The target was a zinc D-Ala-D-Ala carboxypeptidase from Bacillota, a type of enzyme that trims cell-wall peptides. Its binding site combined strands, loops and helices into a largely nonpolar surface with a few polar and charged residues. The binder, an 82-residue miniprotein, addressed it with two helices.

Target sequence: MLCVKLAKEGQKLSEHFQAKEFACSCCGMVLVHPELLRKLEALRNVVGAPVYITSGYRCPDHNRACGGVENSYHTFGMAADIYSDEKNVNELAEIAENVGFDGIGIYPGQGFVHVDVRGYQDRWEG

Starting binder: PDPEAIFDFYVERFFDYLIEKLKLIREKGLDEFEFLKKVEEKLEEFEEEIKRATNEEEIRRAVRHFYRSMRALVKEILARAE

The two are predicted to dock like this:
Amino acid sequence: MLCVKLAKEGQKLSEHFQAKEFACSCCGMVLVHPELLRKLEALRNVVGAPVYITSGYRCPDHNRACGGVENSYHTFGMAADIYSDEKNVNELAEIAENVGFDGIGIYPGQGFVHVDVRGYQDRWEG
Amino acid sequence: PDPEAIFDFYVERFFDYLIEKLKLIREKGLDEFEFLKKVEEKLEEFEEEIKRATNEEEIRRAVRHFYRSMRALVKEILARAE
Repeated sequence: MLCVKLAKEGQKLSEHFQAKEFACSCCGMVLVHPELLRKLEALRNVVGAPVYITSGYRCPDHNRACGGVENSYHTFGMAADIYSDEKNVNELAEIAENVGFDGIGIYPGQGFVHVDVRGYQDRWEG
Repeated sequence: PDPEAIFDFYVERFFDYLIEKLKLIREKGLDEFEFLKKVEEKLEEFEEEIKRATNEEEIRRAVRHFYRSMRALVKEILARAE
């Protein structure tokens, strides 16, 4: 389900994810690509425990403030930075690979994995 | 067919168009938030039309209405750069 709106408490996008989890912390806007959401649900089912989103949609101003690259996939609702209490970043990235995420970046120092649906494979460590 | 599945099918096909236009609106310094809020309104209208549809013709009409309304919105917003 595509969501383009100000985040509202309790609005569900899917079985395990609510709109507010993807909201830009600066403006509260939510943009979530349907493929991103489907892949996150698939990953969540494999993990079998909560998957936390530290960053979902970023408006251009917030993206710049965070040091993000211009036109980051976060600014199009196509990316999420995630972590799990039950899986370390390497395990989580492996699951992300198996469910078919396109971009996968591991950030061990910050404790999260970037996943996205850019349409071609890209792998990195930050 | 499940109305949610029909809605998701067409919205997913629309998303590449949305991203292309969002990039253009951003390049021109136009109000991205206003655009996205209006896109939300159009998506809600489309979802309601799909939910109400009782046959294929009504589905096709809802789809045509959605695409036409989105193109009109984009044209209106981009006209502000001229």

All structures and binding effects described here were computed, not measured.

At the start, the binder's first helix ran from a salt bridge between its Glu12 and target Arg38 to a cluster of side chains around target Phe76. Its second helix lay across target Val4 and Pro60. Each round was compared with the best design so far, called the template.

## Round 1: F15Q

With F15Q, predicted affinity fell. In the binder's first helix, Phe15 had rested against target Leu2, Leu31, His33 and Pro34. Glutamine kept only Leu2 and His33, the binder shifted, and its Leu43 lost target Leu2. A polar amide was probably a poor match for this mostly nonpolar patch. The starting design remained the template.

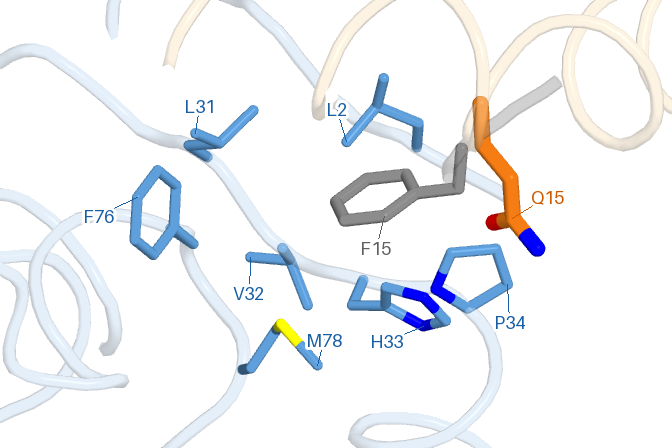
F15Q, with the old side chain in gray, the new one in orange, and target residues including Leu2, Leu31, His33 and Pro34 in blue. Throughout, dashed lines are the polar contacts of just the one model drawn; the text goes by what most predictions agree on, which may be fewer bonds.

## Round 2: K37Q

K37Q ranked about the same and was not kept. Lys37, in the binder's second helix, had only grazed target Met29, and glutamine only grazed target Val4. Neither side chain appeared to contribute much.

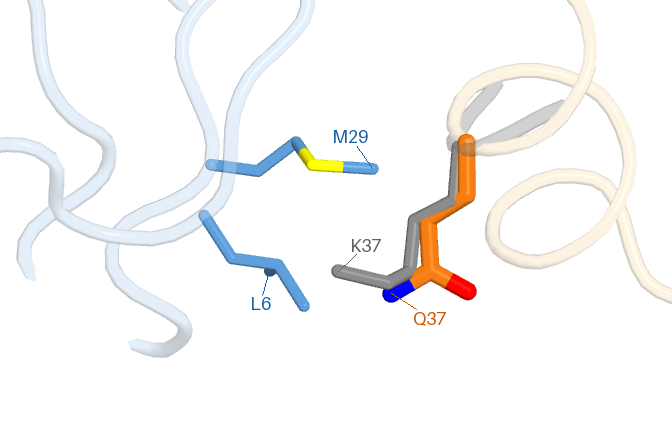
K37Q beside target Leu6 and Met29.

## Round 3: E40A

With E40A, the modelled interface improved. Glu40, in the second helix, had lain against target Val4 and Lys5, whereas alanine touched just Val4. Elsewhere, binder Phe7 gained target Leu2, and binder Phe15 gained target Cys3 and Val32. Binder Arg26, Phe33 and Leu43 lost target Pro60, Cys59 and Leu2, respectively.

A small nonpolar group may have suited the valine better than a long acidic one and let the helices settle differently. This design became the template.

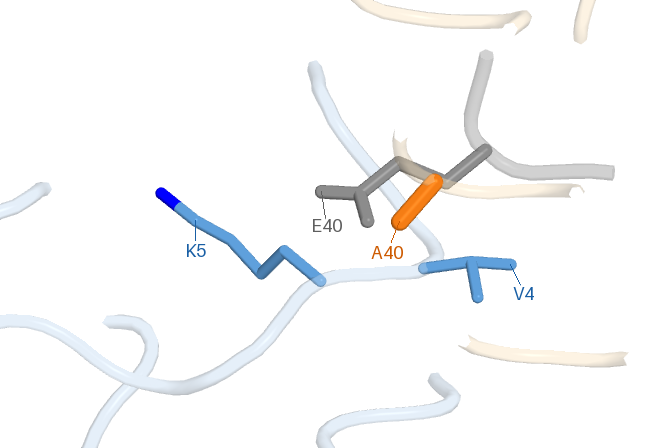
E40A with target Val4 and Lys5.

## Round 4: L22P/E32F/E44K/E47Q

The combination L22P/E32F/E44K/E47Q ranked far worse and was discarded. Binder Leu22 had contacted target Phe76 and binder Glu32 target Pro60, while Glu44 and Glu47 had scarcely reached target Leu2. The variant could not be placed reliably, so its contacts were unknown. Proline inside the first helix was a plausible culprit, because it interrupts backbone hydrogen bonding, but it was not tested alone.

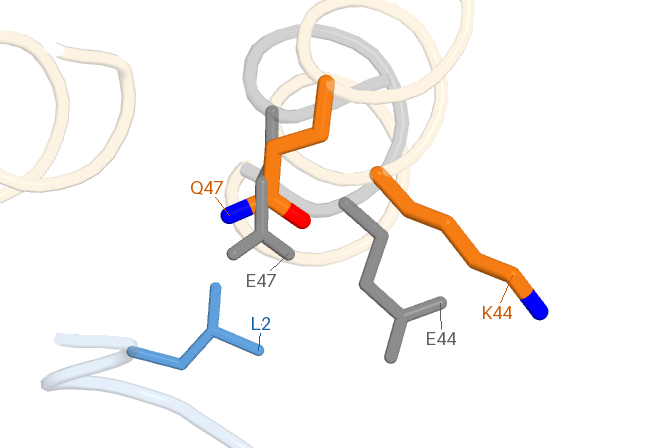
E47Q and E44K near target Leu2, with the variant laid onto the template's pose.

## Round 5: D8G/E12W/L36A/A40L

Predicted affinity fell sharply with D8G/E12W/L36A/A40L, and the template stayed. Binder Asp8 had hydrogen-bonded to the backbone of target Met1, and binder Glu12 had touched target Pro34 while pairing with Arg38. On the second helix, Leu36 had covered target Val4 and Met29, with Ala40 also against Val4.

No trustworthy binding mode emerged. Lost polar links, a helix-loosening glycine and redistributed bulk over Val4 could all have contributed.

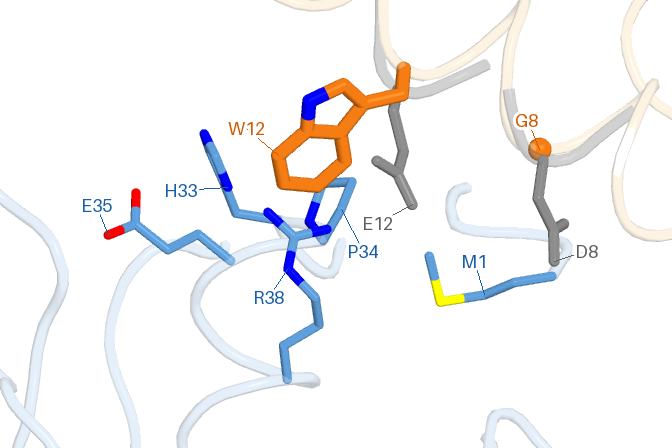
E12W and D8G, overlaid on the template's pose, near target Met1, Pro34 and Arg38.

## Round 6: V11T

V11T left the modelled interaction essentially unchanged, and the template kept valine. In the first helix, Val11 had only brushed target Cys3, and threonine made no lasting contact. A similarly shaped but more polar side chain seemed to be tolerated at this fringe position.

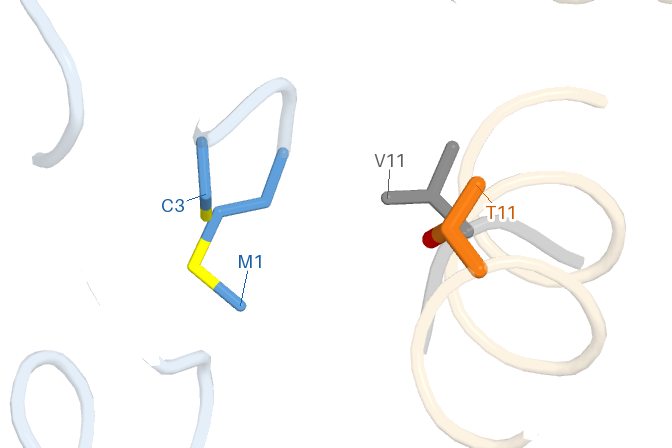
V11T beside target Met1 and Cys3.

## Round 7: F33Y

The replacement F33Y was computed to be unfavorable and was dropped. Phe33, in the second helix, had nestled against target Leu6, Cys27 and Met29. Tyrosine lost Leu6, although binder Arg26 regained target Pro60. The added hydroxyl may have disturbed the ring's fit without finding a polar partner in return.

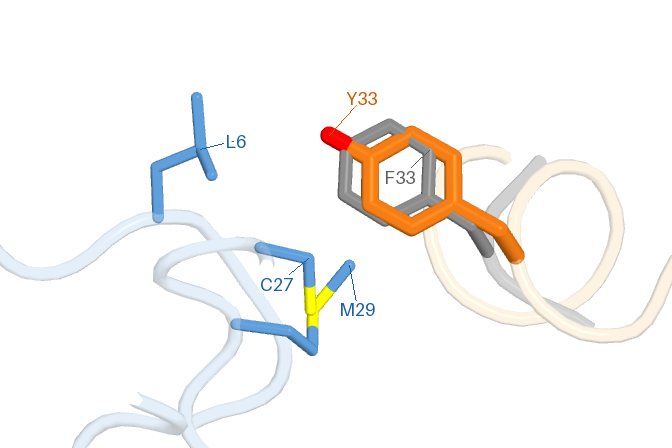
F33Y with target Leu6, Cys27 and Met29.

## Round 8: D8M/I19Y/E32L/K37V

Under D8M/I19Y/E32L/K37V, the modelled interface deteriorated severely, so none of these went forward. In the template, Asp8 bonded to the backbone of target Met1, Ile19 met target Phe76, Glu32 met target Pro60, and Lys37 skimmed target Met29. The variant had no dependable placement. Methionine could not replace aspartate's hydrogen bond, and tyrosine may have crowded Phe76, but the effects could not be separated.

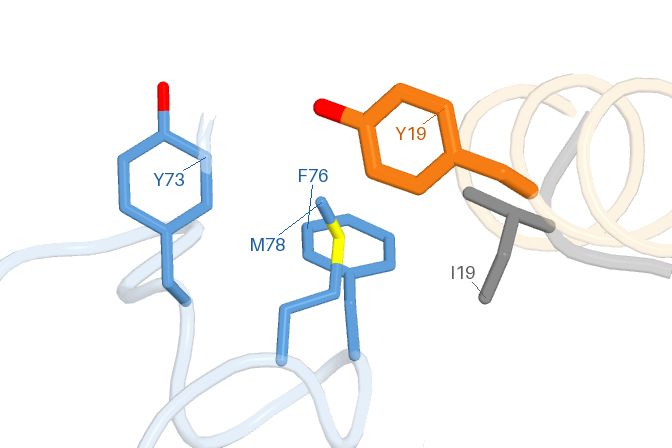
I19Y among target Tyr73, Phe76 and Met78.

## Round 9: D8V/R26Q/L36H/V39L

The modelled interaction got much weaker with D8V/R26Q/L36H/V39L, which was set aside. Arg26, in the first helix, had hydrogen-bonded to target Asn71 and Thr75, including the latter's backbone, while leaning on Phe76. The other replacements affected binder Asp8's link to target Met1 and the packing of binder Leu36 and Val39 over target Val4.

With the new complex uncertain, the cause was open. Glutamine may have been too short for arginine's role, and histidine too polar for leucine's.

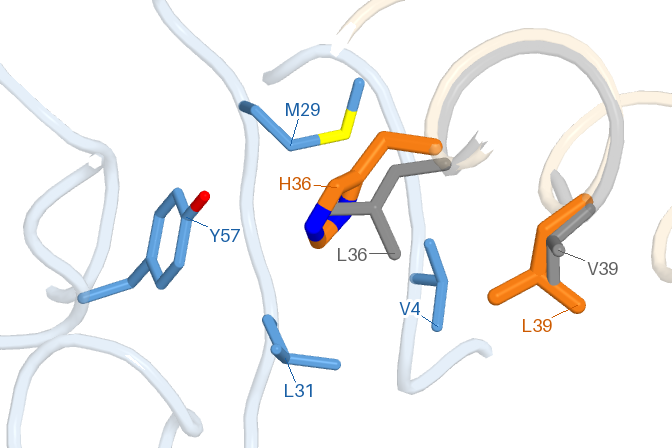
L36H and V39L, superimposed on the template's pose, with target Val4, Met29, Leu31 and Tyr57.

## Round 10: L18V/L22M/E32Q/L43K

L18V/L22M/E32Q/L43K was computed to be strongly unfavorable, and the template stood. Binder Val18 lost leucine's faint contacts with target Val4 and Leu31. Met22 kept target Phe76 and added Leu31, Gln32 stayed on target Pro60, and Lys43 met target Leu2 instead of Val4. Binder Phe15 traded target Cys3 for Leu2, while binder Phe7 and Phe33 lost target Leu2 and Leu6, respectively.

These modest shifts did not readily explain so large a drop. A charged lysine beside nonpolar residues was one possible cost.

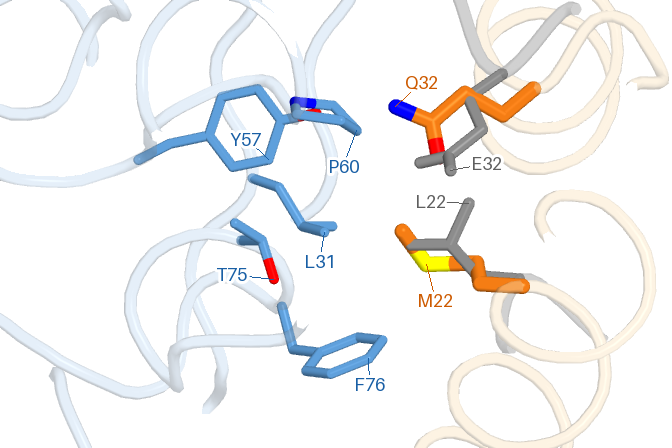
L22M and E32Q with target residues including Leu31, Pro60 and Phe76.

## Round 11: F7W/E12V/F15H/L18M

The first-helix replacements F7W/E12V/F15H/L18M ranked worse and were not adopted. Binder Trp7 reached target Met1 as well as Leu2, Met18 settled on target Leu31, and Val11 gained target Pro34. However, Val12 gave up target Pro34 and the salt bridge to Arg38, and His15 retained only target His33 from phenylalanine's broad footprint. The added packing apparently did not offset the lost charge pair and a more polar residue at position 15.

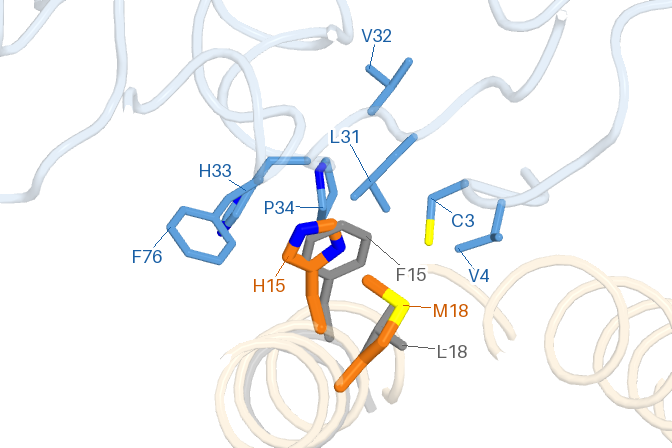
F15H and L18M facing target residues including Val4, Leu31, His33 and Pro34.

## Round 12: V39F

V39F weakened the modelled interaction, so valine stayed. Both side chains contacted target Val4 from the second helix. Binder Ile19, Arg26 and Leu43 gained target Met78, Pro60 and Leu2, respectively, but binder Phe15 lost target Cys3 and Val32. The larger ring may have nudged the helices into a poorer fit despite the new contacts.

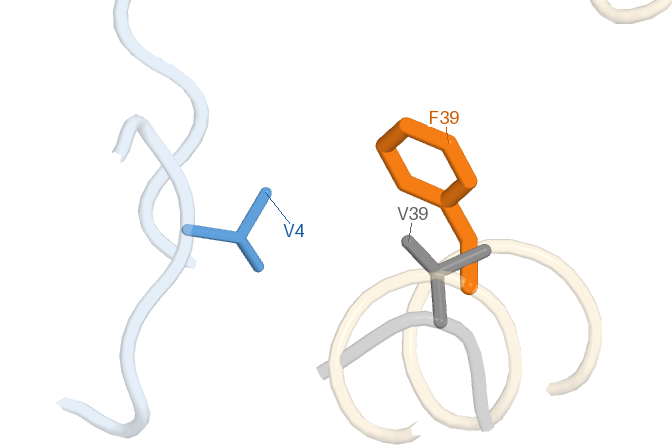
V39F next to target Val4.

## Round 13: R26Y

With R26Y alone, predicted affinity fell steeply, and the template was retained. Binder Arg26 had tied the first helix to target Asn71, Thr75 and Phe76, and the tyrosine variant found no convincing position on the target. A rigid ring with a hydroxyl presumably could not reproduce the hydrogen bonds of arginine's flexible, guanidinium-tipped side chain.

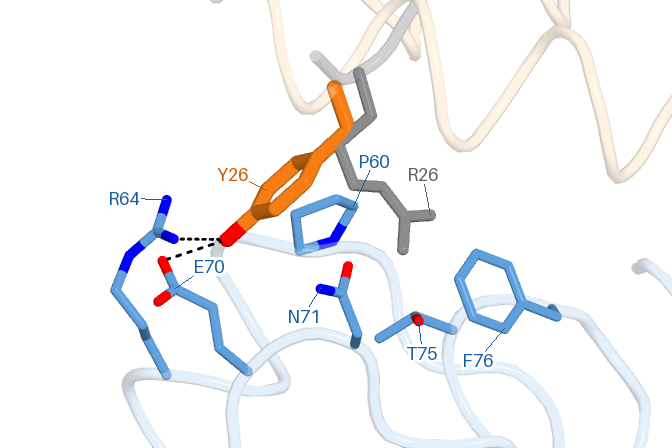
R26Y with target residues including Asn71, Thr75 and Phe76.

## Round 14: V11T/F15A/K23R/F33R

With V11T/F15A/K23R/F33R, predicted affinity rose. Binder Thr11 now rested on target Leu2. Ala15 kept target His33 and Pro34 but released Cys3, Leu31 and Val32, while Arg23 preserved lysine's contact with target Phe76. Binder Arg33 left the target's Leu6, Cys27 and Met29 for a salt bridge with Asp61.

Elsewhere, binder Glu12 gained a hydrogen bond to the backbone of target Met1, binder Asp16 gained one to target His33, and binder Leu18 reached target Leu2. Binder Phe7 lost target Leu2, and binder Leu36 lost target Met29.

Alanine may have let the first helix form these bonds while keeping position 15 nonpolar, although no single replacement could be credited. All four entered the template.

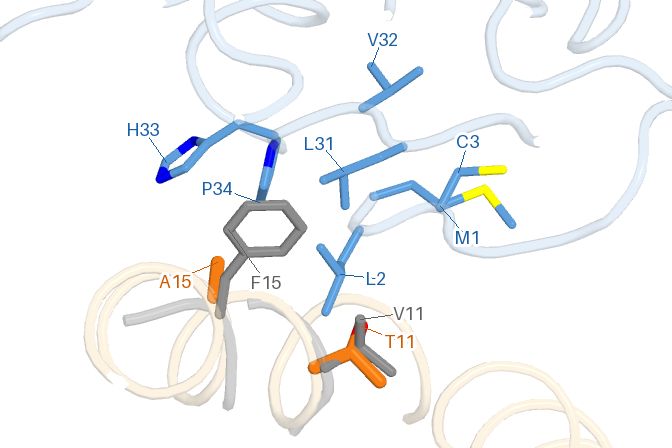
F15A and V11T with target residues including Met1, Leu2, His33 and Pro34.

## Round 15: K37L

K37L made no appreciable difference to predicted affinity and was not carried forward. Where lysine had hardly reached target Met29, leucine lay against both Leu6 and Met29, and binder Leu36 regained Met29. Meanwhile, binder Arg33 lost its salt bridge to target Asp61. The gains and the loss may have cancelled.

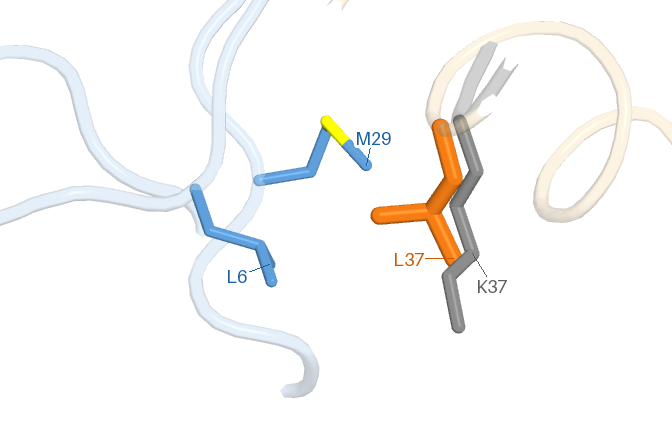
K37L beside target Leu6 and Met29.

## Round 16: L22V

L22V ranked roughly level with the template, which kept leucine. Both side chains met target Phe76 from the first helix, suggesting that a smaller aliphatic group could do the same job.

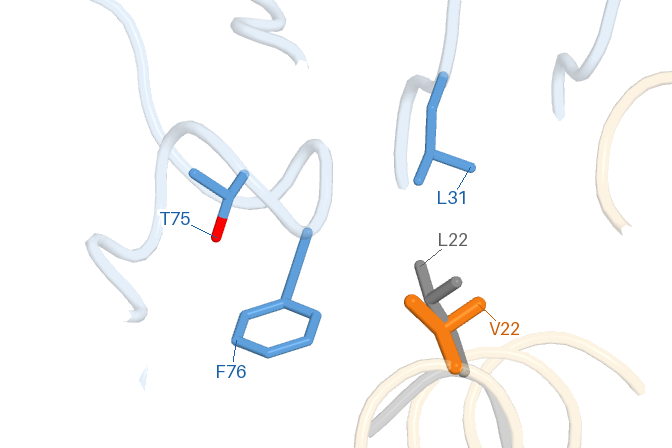
L22V with target Leu31, Thr75 and Phe76.

## The final design and the target's preferences

The best design came from round 14. It carried V11T/F15A/K23R/F33R/E40A, ranked far better than the start, and had a confidently predicted interface.

Final sequence: PDPEAIFDFYTERFADYLIEKLRLIREKGLDEREFLKKVAEKLEEFEEEIKRATNEEEIRRAVRHFYRSMRALVKEILARAE

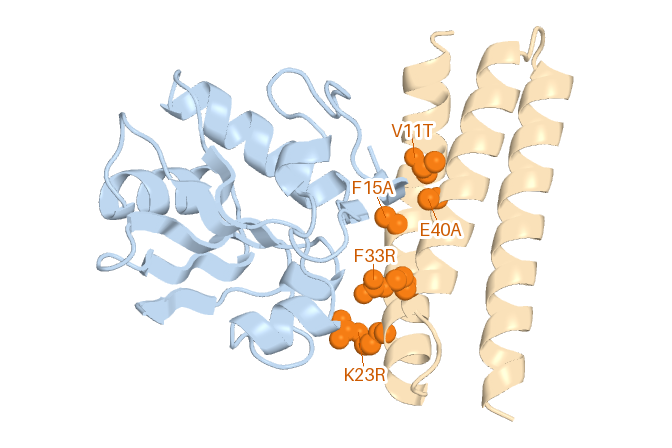
The final complex, with the target in pale blue, the binder in pale orange, and side chains that differ from the start as orange spheres.

On the binder's first helix, the predictions most clearly favored Arg26, hydrogen-bonded to target Asn71 and Thr75. Binder Ile19, Arg23 and a leucine or valine at 22 completed the cover over target Phe76. Acidic Glu12 and Asp16 supplied links to target Arg38, Met1 and His33. Position 15 seemed to prefer a nonpolar side chain, and alanine sufficed alongside its companion replacements.

On the second helix, the predictions favored aliphatic Leu36, Val39 and Leu43 and a small Ala40 around target Val4, with Glu32 against target Pro60. Binder position 33 could offer phenylalanine to the nonpolar surface or, in the final combination, arginine to target Asp61.

The computed results argued against glutamine at 15, tyrosine at 26 or 33, and an aromatic ring at 39. More tentatively, since the evidence came from combined replacements, they also discouraged proline or glycine in the first helix, removal of the acids at 8 and 12, and polar or charged side chains over target Val4.